# Replacement by replacement: a nanobody against a Cupin domain protein

The target is a Cupin domain protein from Actinomycetes.

Target sequence: MTSLATPSRGSTEVSAWTVAMEPGAAGPLHAMDREQLWVPLSGAITVTTDDGTRRIGPGRAAILPAGENRRIATSGTAPAEVLVCMANGGRATVADTGEVRPLHWAG

Starting nanobody, numbered straight along the chain: EVKLVESGGGLVQPGGSLRLSCAASGSVYNLAETGWYRQTPGKQRDLVADITTDGDTVYGDSVKGRFTISRDNTKNTVYLQMNSLKPEDTAVYYCYGLNPLLAVYWGQGTQVTVSS

The two are predicted to dock like this:
């Protein structure tokens, strides 16, 4: 992954980074205390919430509201590269454990 | 999949030093941060030190100025240099890694004991 904009790099309001996602990559169910945009640059992702699963590819964005539990995974057999944007200072809560984690790479 | 293996723990006298290593293998490019937590019996794990992919570091208050985290990207290894050790530093030290999807990987832990 690559940080593009963070407070330590001079941003004042917004953090941005890229994620390289291998086929079959998936994270845990979690929520953020900040809204995030997940914007595929290549490949596709799935976003699973209580309302179902959506697939997002290049030219579109996933808008992930603060407080909404979601799971994010690579879609299909190709890798994905995704731009992520978030307001500074976001913390994640992992649903299974209740663990709260700051995203230090975004700080 | 990421696998983390710690080494370097042991018994040391107060005022001494130890260096912990955490070797990472597997999909290590996906780690956004790597670091160390420690746990004493009956307590929750505490952050000791964290290093991001950009090289930014974060330290727990009780170890600032005494411990240094560093990374060797050619070996996919993170080090914790622990100086001026005190009895209260006695704990199991766990290496961890976090990817941007929030998957967490833990090592099995290594015991550090500071005692005369």
């Amino acid at each position: 992954m690559t940080s593009l904009a963070t407070p330590s790099r001079g941003s004042t309001e917004v953090s941005a980074w890229t994620v390289a996602m291998e086929p079959g990559a998936a994270g845990p169910l979690h929520a953020m205390d900040r809204e995030q945009l997940w914007v595929p640059l290549s490949g596709a992702i799935t976003v699973t919430t209580d309302d179902g699963t959506r697939r997002i590819g290049p030219g579109r964005a996933a808008i992930l509201p603060a407080g909404e539990n979601r799971r994010i995974a690579t879609s299909g057999t190709a890798p994905a590269e995704v731009l992520v944007c978030m307001a500074n200072g976001g913390r994640a809560t992992v649903a299974d454990t209740g663990e709260v984690r700051p995203l230090h790479w975004a700080g | 999949e990421v696998k983390l293996v710690e080494s370097g723990g042991g018994l040391v006298q107060p005022g001494g030093s130890l260096r912990l290593s955490c070797a990472a293998s597997g999909s290590v490019y996906n780690l956004a941060e790597t670091g160390w937590y420690r746990q004493t019996p009956g307590k929750q794990r505490d952050l000791v030190a964290d290093i991001t992919t950009d090289g930014d570091t974060v330290y727990g208050d009780s170890v600032k100025g005494r411990f240094t985290i560093s990374r060797d990207n050619t070996k996919n290894t993170v080090y914790l240099q622990m100086n001026s050790l005190k009895p209260e530093d006695t704990a199991v030290y766990y290496c961890y890694g976090l990817n941007p999807l929030l998957a967490v990987y833990w090592g099995q832990g290594t015991q550090v004991t500071v005692s005369s």

Every structure and every binding outcome described here is computed by a model; none has been measured.

## V104→E

Q: The starting nanobody is the first incumbent. In CDR3, V104→E swaps a hydrophobic side chain for a negatively charged one. Does the candidate gain?

A: It comes out level with the incumbent by the score, so the incumbent stays. V104 only grazes the target's R101. E104 forms a salt bridge with R101 but also sits close to the target's E99, which carries the same charge. The attraction and the repulsion may roughly cancel. Elsewhere, the binder's Y37 gains a hydrogen bond to R101, while its E33 loses one to the backbone of the target's W105.

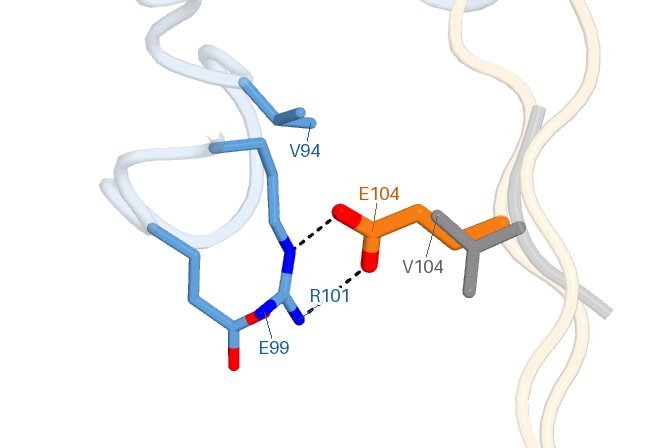
Close-up of V104→E, with the old side chain in gray, the new one in orange and the target's V94, E99 and R101 in blue. The close-ups each come from a single predicted structure, whose polar contacts are dashed; only those that persist from model to model count as bonds in the text.

## D54→N with L101→Y

Q: Two replacements arrive together: D54→N in CDR2 removes a charge, and L101→Y in CDR3 trades an aliphatic side chain for an aromatic one. How does the pair fare?

A: The candidate is neither superior nor inferior by the score, and the incumbent is kept. D54 has a hydrogen bond to the target's S3 and a salt bridge with its R9; N54 keeps only the hydrogen bond, as expected for a side chain without charge. Y101 still rests against the target's M21, A25 and A26 and adds V19, but leaves W38 and I72. With both changes made at once, their separate effects are unknown.

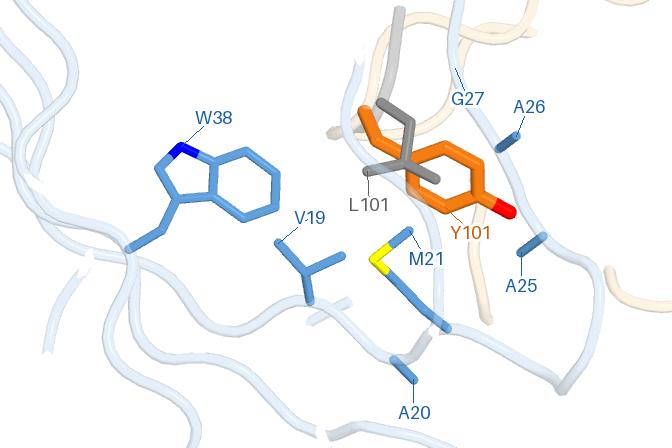
Close-up of L101→Y with the target's V19, A20, M21, A25, A26, G27 and W38.

## A32→G with T53→S

Q: Both replacements trim the binder slightly, A32→G in CDR1 and T53→S in CDR2. Is less side chain a help or a loss?

A: This candidate is superior by the score and becomes the new incumbent. A32 lies against the target's M1 and W105, which G32 only brushes. T53 makes slight contact with M1, whereas the side chain of S53 hydrogen-bonds to M1's backbone. The binder's L47 now meets the target's H104, and D54 reaches the backbone of S3. In exchange, the Y29 backbone bond with M1, the E33 bond to W105's backbone and the contact between L102 and P28 disappear. The smaller side chains may let the loops settle closer, but nothing here separates the two replacements.

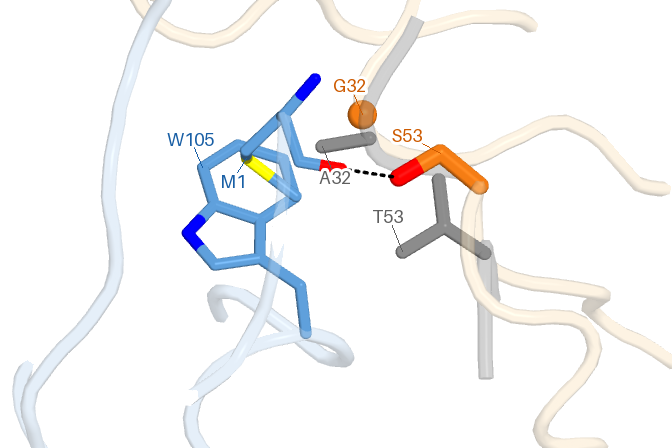
Close-up of A32→G and T53→S with the target's M1 and W105.

## Y29→S

Q: In CDR1, Y29→S replaces a large aromatic side chain with a small polar one. Can the incumbent spare the ring?

A: The candidate is inferior by the score, and the incumbent holds. The contacts do not explain this. In the incumbent, Y29 has no lasting contact with the target, while S29 gains a backbone-to-backbone hydrogen bond with the target's M1. On paper that is an improvement, so the cause must lie in something the contacts do not show.

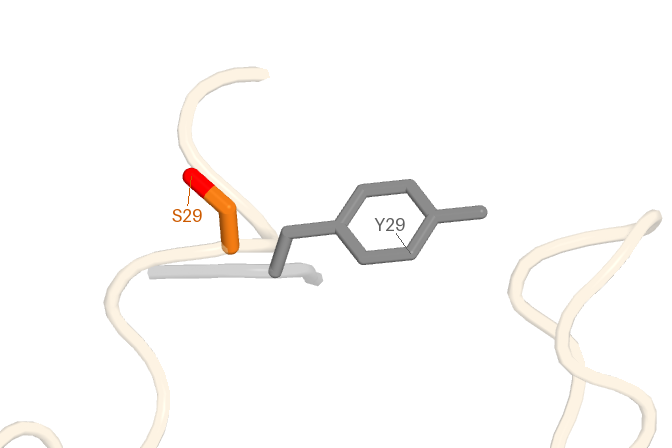
Close-up of Y29→S, with no target residue near enough to be drawn.

## L98→Y

Q: L98→Y, in CDR3, brings in an aromatic ring and a polar hydroxyl. Does this position welcome them?

A: The candidate is expected to be a far weaker binder, and the incumbent stays. L98 rests against the target's W105, a hydrophobic pairing. For Y98 the model gives no dependable placement, so its new contacts cannot be described. One possible reason is that a polar group is poorly suited to a spot where an aliphatic side chain meets W105.

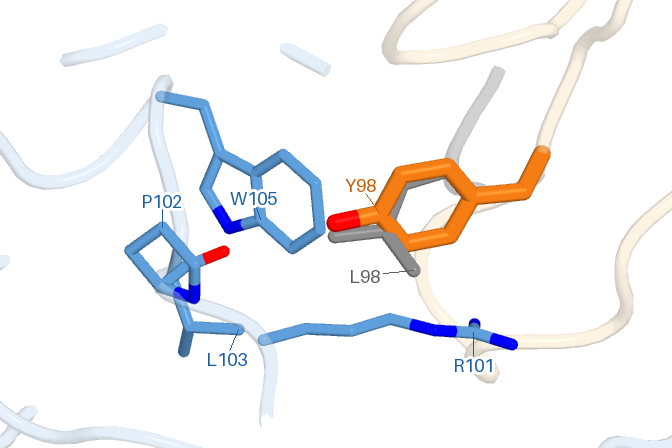
Close-up of L98→Y with the target's R101, P102, L103 and W105.

## L102→D

Q: L102→D puts a negative charge near the tip of CDR3 in place of a hydrophobic side chain. What does the charge do?

A: The candidate is far inferior by the score, and the incumbent is retained. L102 sits against the target's H30, A92 and W105. D102 has no position the model trusts. The likely reason is that a charged group loses its water in such surroundings and gets little back.

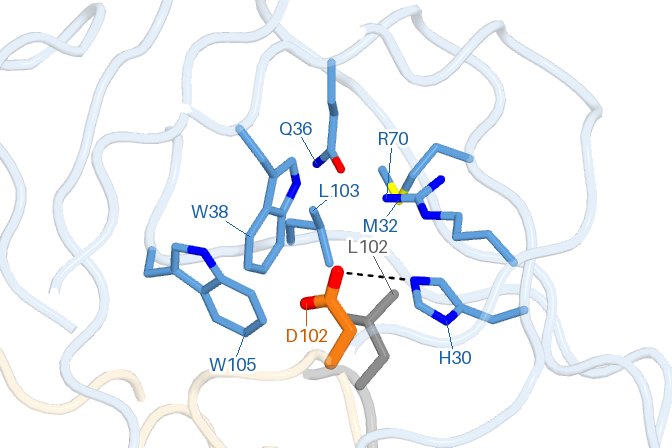
Close-up of L102→D with the target's H30, M32, Q36, W38, R70, L103 and W105.

## P100→F

Q: P100→F, also in CDR3, exchanges a compact proline for a bulky aromatic side chain. Does the extra surface pay?

A: It does not: the candidate is expected to bind far more weakly, and the incumbent carries on. P100 touches the target's M1 and V19, and F100 touches both and adds A20 and M21. Meanwhile the binder's L47 leaves H104, and S53 loses its hydrogen bond to M1's backbone. The larger ring may be pushing its neighbors out of place, so more local contact need not mean a better interface.

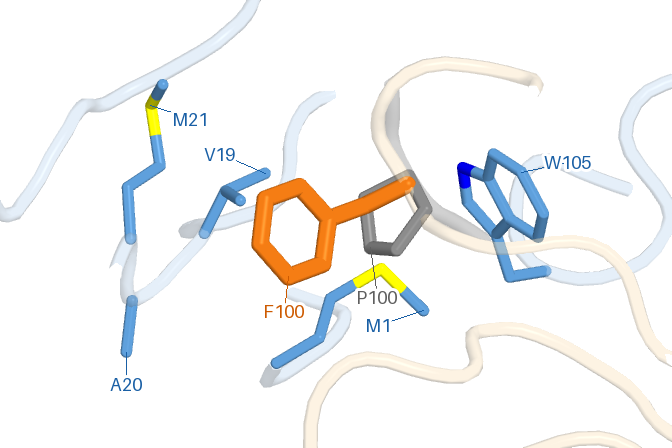
Close-up of P100→F with the target's M1, V19, A20, M21 and W105.

## L101→F

Q: L101→F keeps this CDR3 position hydrophobic but makes it aromatic and larger. Is that a fair trade?

A: The candidate is inferior by the score, so L101 remains. Both side chains lie against the target's M21, A25, A26, W38 and I72; F101 gives up G27 and picks up A73. Around it, the binder's N99 and P100 reach M21 and L102 reaches P28, but L102 leaves A92 and L47 leaves H104. With the direct contacts so similar, they explain little, though the disturbance nearby may contribute.

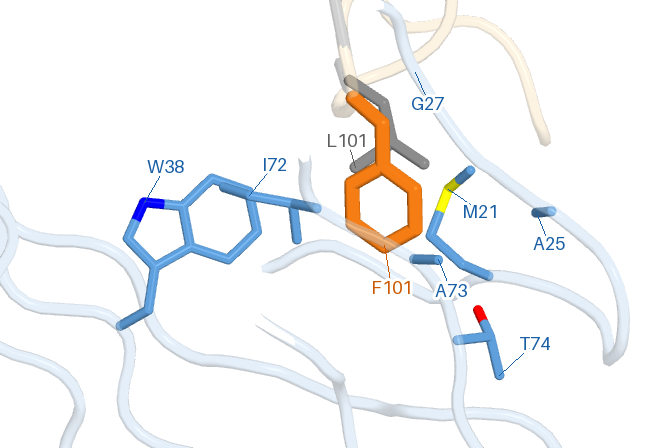
Close-up of L101→F with the target's M21, A25, G27, W38, I72, A73 and T74.

## S53→D

Q: The serine carried forward in CDR2 is now changed, S53→D, to a larger and negatively charged side chain. Does it find better partners?

A: The candidate is expected to be a weaker binder, and S53 stays. The side chain of S53 hydrogen-bonds to the backbone of the target's M1. D53 instead rests against M1 and hydrogen-bonds to S3, at both its backbone and its side chain. The binder's L47 drops its contact with H104. Perhaps the larger side chain crowds this spot, at a cost the added hydrogen bonds do not repay.

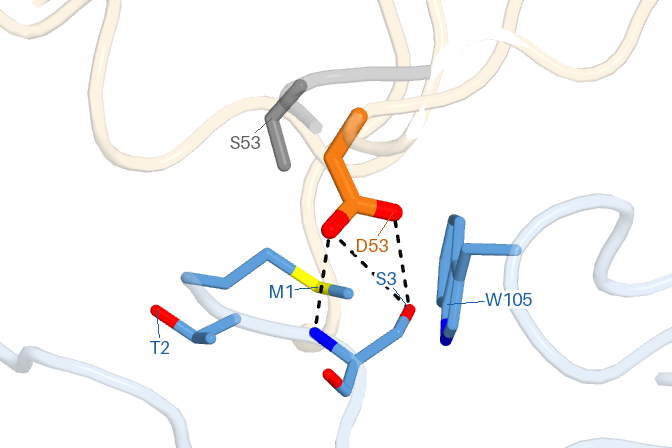
Close-up of S53→D with the target's M1, T2, S3 and W105.

## S53→W

Q: At the same CDR2 position, S53→W offers the largest side chain of all. What happens with this much bulk?

A: The candidate is far inferior by the score, and the incumbent again stays. W53 covers the target's M1, T2 and S3, but the serine's hydrogen bond to M1's backbone is gone, as is the contact between L47 and H104. The binder's L102 does gain P28. Crowding is again a plausible reason.

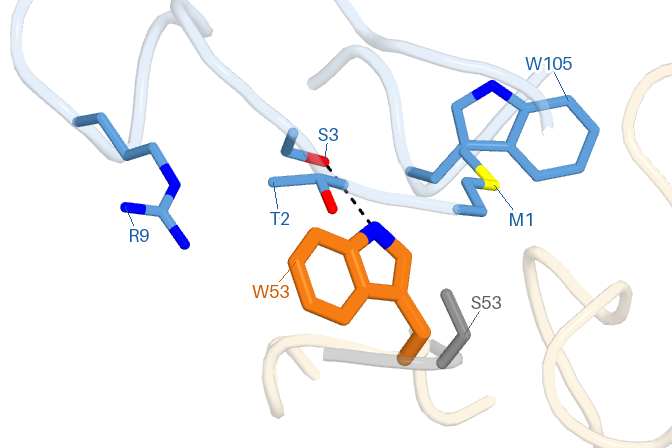
Close-up of S53→W with the target's M1, T2, S3, R9 and W105.

## T52→K with P100→S

Q: T52→K adds a long, positively charged side chain in CDR2, while P100→S puts a small polar one in CDR3. Can the interface take both?

A: The candidate is expected to be a far weaker binder, and neither replacement is kept. T52 lies against the target's H104 and W105, and P100 against its M1 and V19. The model places neither K52 nor S100 reliably. Both changes put more polar chemistry where the incumbent makes close contact, but which one does the damage cannot be told.

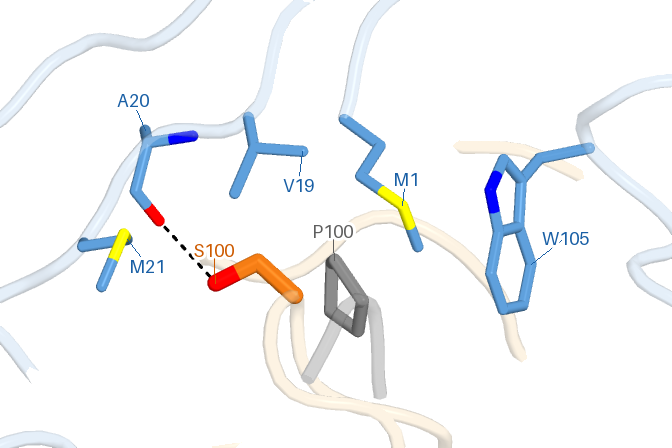
Close-up of P100→S with the target's M1, V19, A20, M21 and W105.

## L98→N

Q: L98→N returns to this CDR3 position with a side chain that is polar but not aromatic. Does it fit?

A: The candidate is far inferior by the score, and L98 stays. The contact between L98 and the target's W105 has no reliable successor, because the model cannot settle where N98 goes. Like tyrosine, asparagine brings polarity to a place where leucine offers none, which may be the shared problem.

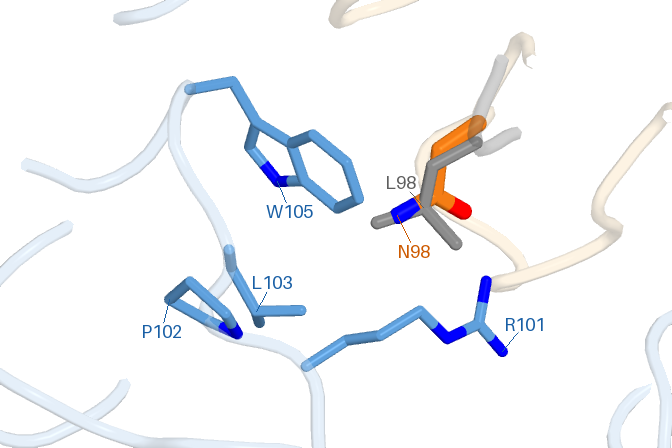
Close-up of L98→N with the target's R101, P102, L103 and W105.

## A103→T

Q: A103→T, in CDR3, adds a little size and a hydroxyl. Does so small a change register?

A: The candidate is superior by the score and becomes the new incumbent. A103 just reaches the target's P28; T103 lightly touches A26, G27 and P28. The binder's Y29 regains its backbone bond with M1, and L102 regains P28. Against that, L47 leaves H104, S53 loses its bond to M1's backbone and D54 loses its bond to S3's backbone. With gains and losses this mixed, the contacts do not clearly account for the result.

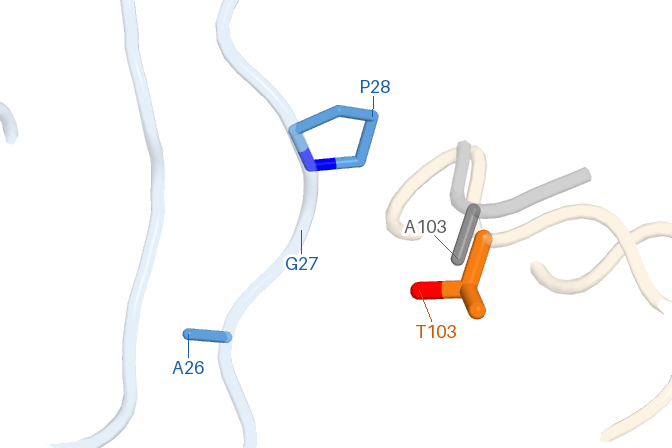
Close-up of A103→T with the target's A26, G27 and P28.

## L102→D, on the T103 background

Q: L102→D is tried once more, now on the updated incumbent. Does the new setting change its fate?

A: No, the candidate is again expected to be a far weaker binder, and L102 stays. Here L102 sits against the target's P28, H30 and A92, and D102 once more lacks a trustworthy placement. The earlier inference still fits: a charge is a poor substitute for a hydrophobic side chain here.

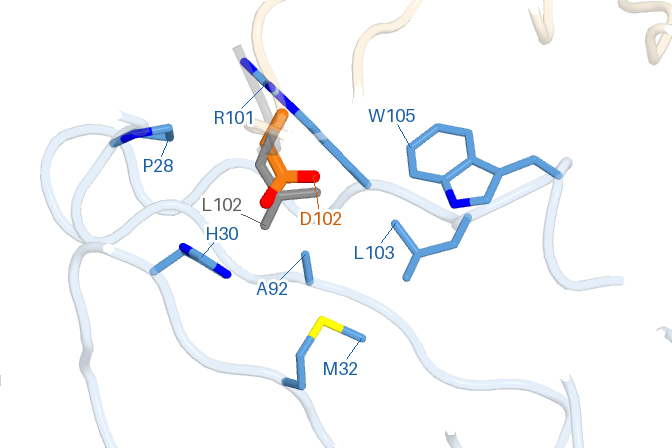
Close-up of L102→D with the target's P28, H30, M32, A92, R101, L103 and W105.

## P100→Y with L101→F

Q: Two neighbors in CDR3 become aromatic together, P100→Y and L101→F. Do they work as a pair?

A: The candidate is inferior by the score, and the incumbent stands. Y100 keeps proline's contacts with the target's M1, V19 and W105 and adds W17. F101 keeps M21, A25 and A26 and gains V19, but leaves W38 and I72. The binder's D56 also loses its hydrogen bond to S8. The added bulk may shift the loop, though the pair cannot be untangled.

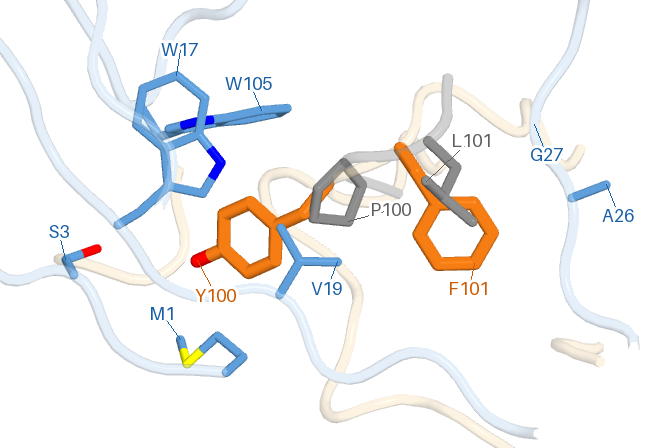
Close-up of P100→Y and L101→F with the target's M1, S3, W17, V19, A26, G27 and W105.

## D54→Y with L102→Q

Q: D54→Y replaces a charge with an aromatic side chain in CDR2, and L102→Q makes a CDR3 position polar. Is the result any better?

A: The candidate is expected to be a weaker binder, and the incumbent remains. Y54 gives up the hydrogen bond to the target's S3 and the salt bridge with R9. It lies against S3, T6, R9 and W105 instead, and hydrogen-bonds to W105's backbone. Q102 keeps leucine's contacts with P28, H30 and A92, and the binder's L98 gains R101. Polarity at 102 or the lost charge at 54 could be to blame, but the pair does not show which.

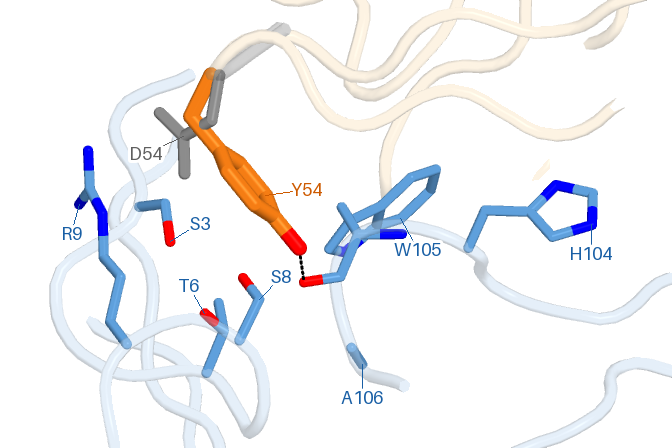
Close-up of D54→Y with the target's S3, T6, S8, R9, H104, W105 and A106.

## E33→L with T103→I

Q: E33→L removes a charge from CDR1, and T103→I makes the recent CDR3 threonine hydrophobic. Where does this land?

A: It lands level with the incumbent by the score, so nothing changes. E33 hydrogen-bonds to the target's H104, at both side chain and backbone; L33 loses those bonds but still rests against H104 and W105. I103 brushes A26 and G27, no longer P28. The binder's L98 gains R101, and L102 gains a hydrogen bond to R101 through its own backbone. These gains may offset the losses.

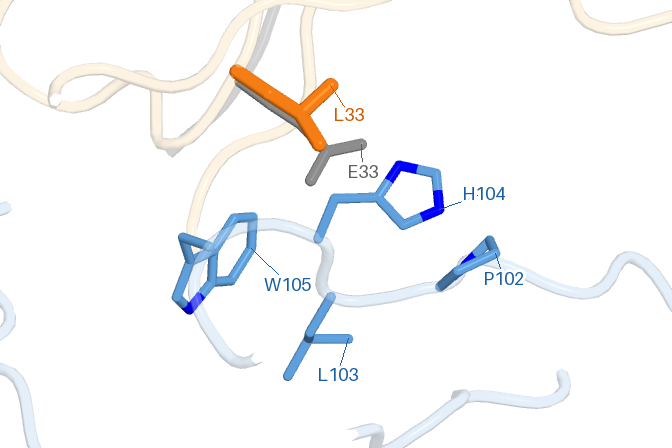
Close-up of E33→L with the target's P102, L103, H104 and W105.

## L101→I

Q: L101→I, in CDR3, keeps the size and the hydrophobic character and changes only the branching. Does shape alone matter here?

A: Not noticeably: the candidate matches the incumbent by the score, and L101 is kept. I101 retains the target's M21, A25, A26 and W38, swapping I72 for G27. L98 and the backbone of L102 both gain contact with R101. Similar chemistry giving a similar result is a reasonable reading.

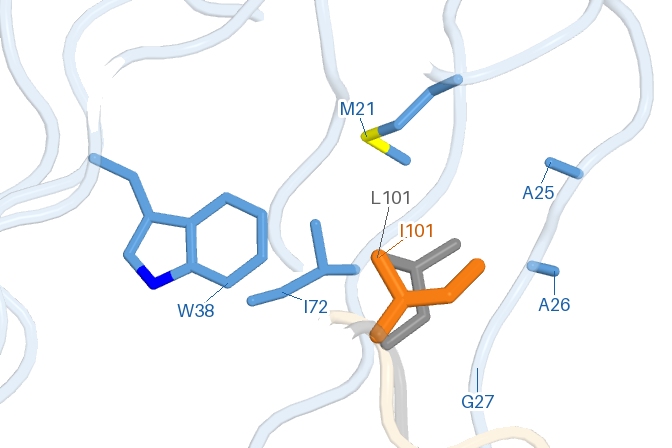
Close-up of L101→I with the target's M21, A25, A26, G27, W38 and I72.

## L102→I

Q: The same exchange moves one position along CDR3, L102→I. Does branching matter more here?

A: The candidate is superior by the score and becomes the incumbent. I102 keeps the target's H30 and A92 and trades P28 for L103. The binder's L98 and W106 both gain contact with R101. The position stays hydrophobic, and the altered shape may suit these surroundings slightly better.

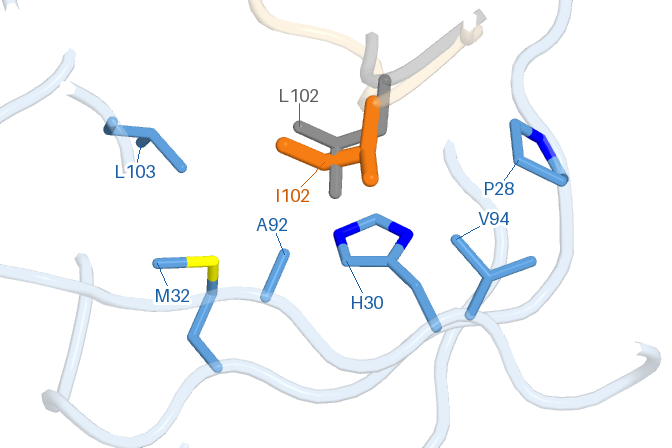
Close-up of L102→I with the target's P28, H30, M32, A92, V94 and L103.

## The final design

The last incumbent is the overall best. It carries A32→G, T53→S, A103→T and L102→I, and is expected to be a far stronger binder than the starting nanobody.

Final sequence: EVKLVESGGGLVQPGGSLRLSCAASGSVYNLGETGWYRQTPGKQRDLVADITSDGDTVYGDSVKGRFTISRDNTKNTVYLQMNSLKPEDTAVYYCYGLNPLITVYWGQGTQVTVSS

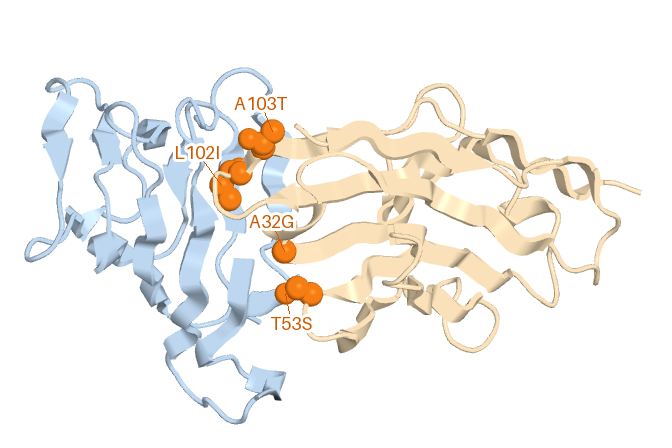
The whole final complex, with the target in pale blue, the binder in pale orange and the side chains that differ from the start as orange spheres.

## What this target wants from a binder

The predictions favor a hydrophobic CDR3. At 98, leucine meets the target's R101 and W105, and both polar replacements fare far worse. At 102, an aliphatic side chain facing H30, A92 and L103 is favored: isoleucine beats leucine, and aspartate fails badly twice. At 101, leucine and isoleucine are equivalent, while phenylalanine is worse alone; tyrosine was tried only alongside another change, and came out level. Proline at 100, against M1, W17, V19 and W105, is best left alone. Phenylalanine there is far worse, and serine and tyrosine appear only in losing pairs.

CDR2 seems to want a small side chain at 53, beside M1, since aspartate and tryptophan both lose ground. Serine's own advantage over threonine is unproven, because it arrived together with G32. Threonine at 103 improves on alanine, for reasons the contacts leave open.

Polar and acidic side chains line the other side of the interface. In the final model, E33 and D50 hydrogen-bond to H104, D54 pairs with R9 and S3, and D56 bonds to S8. These look sensible to keep, but the evidence is thin: candidates lacking the charge at 33 or 54 sometimes came out level, always with a second change present, and D50 and D56 were never replaced.

What the predictions advise against is charge at 102, polarity at 98 and bulk at 53 or 100. They also caution against counting contacts, since several candidates gained them and still ranked lower.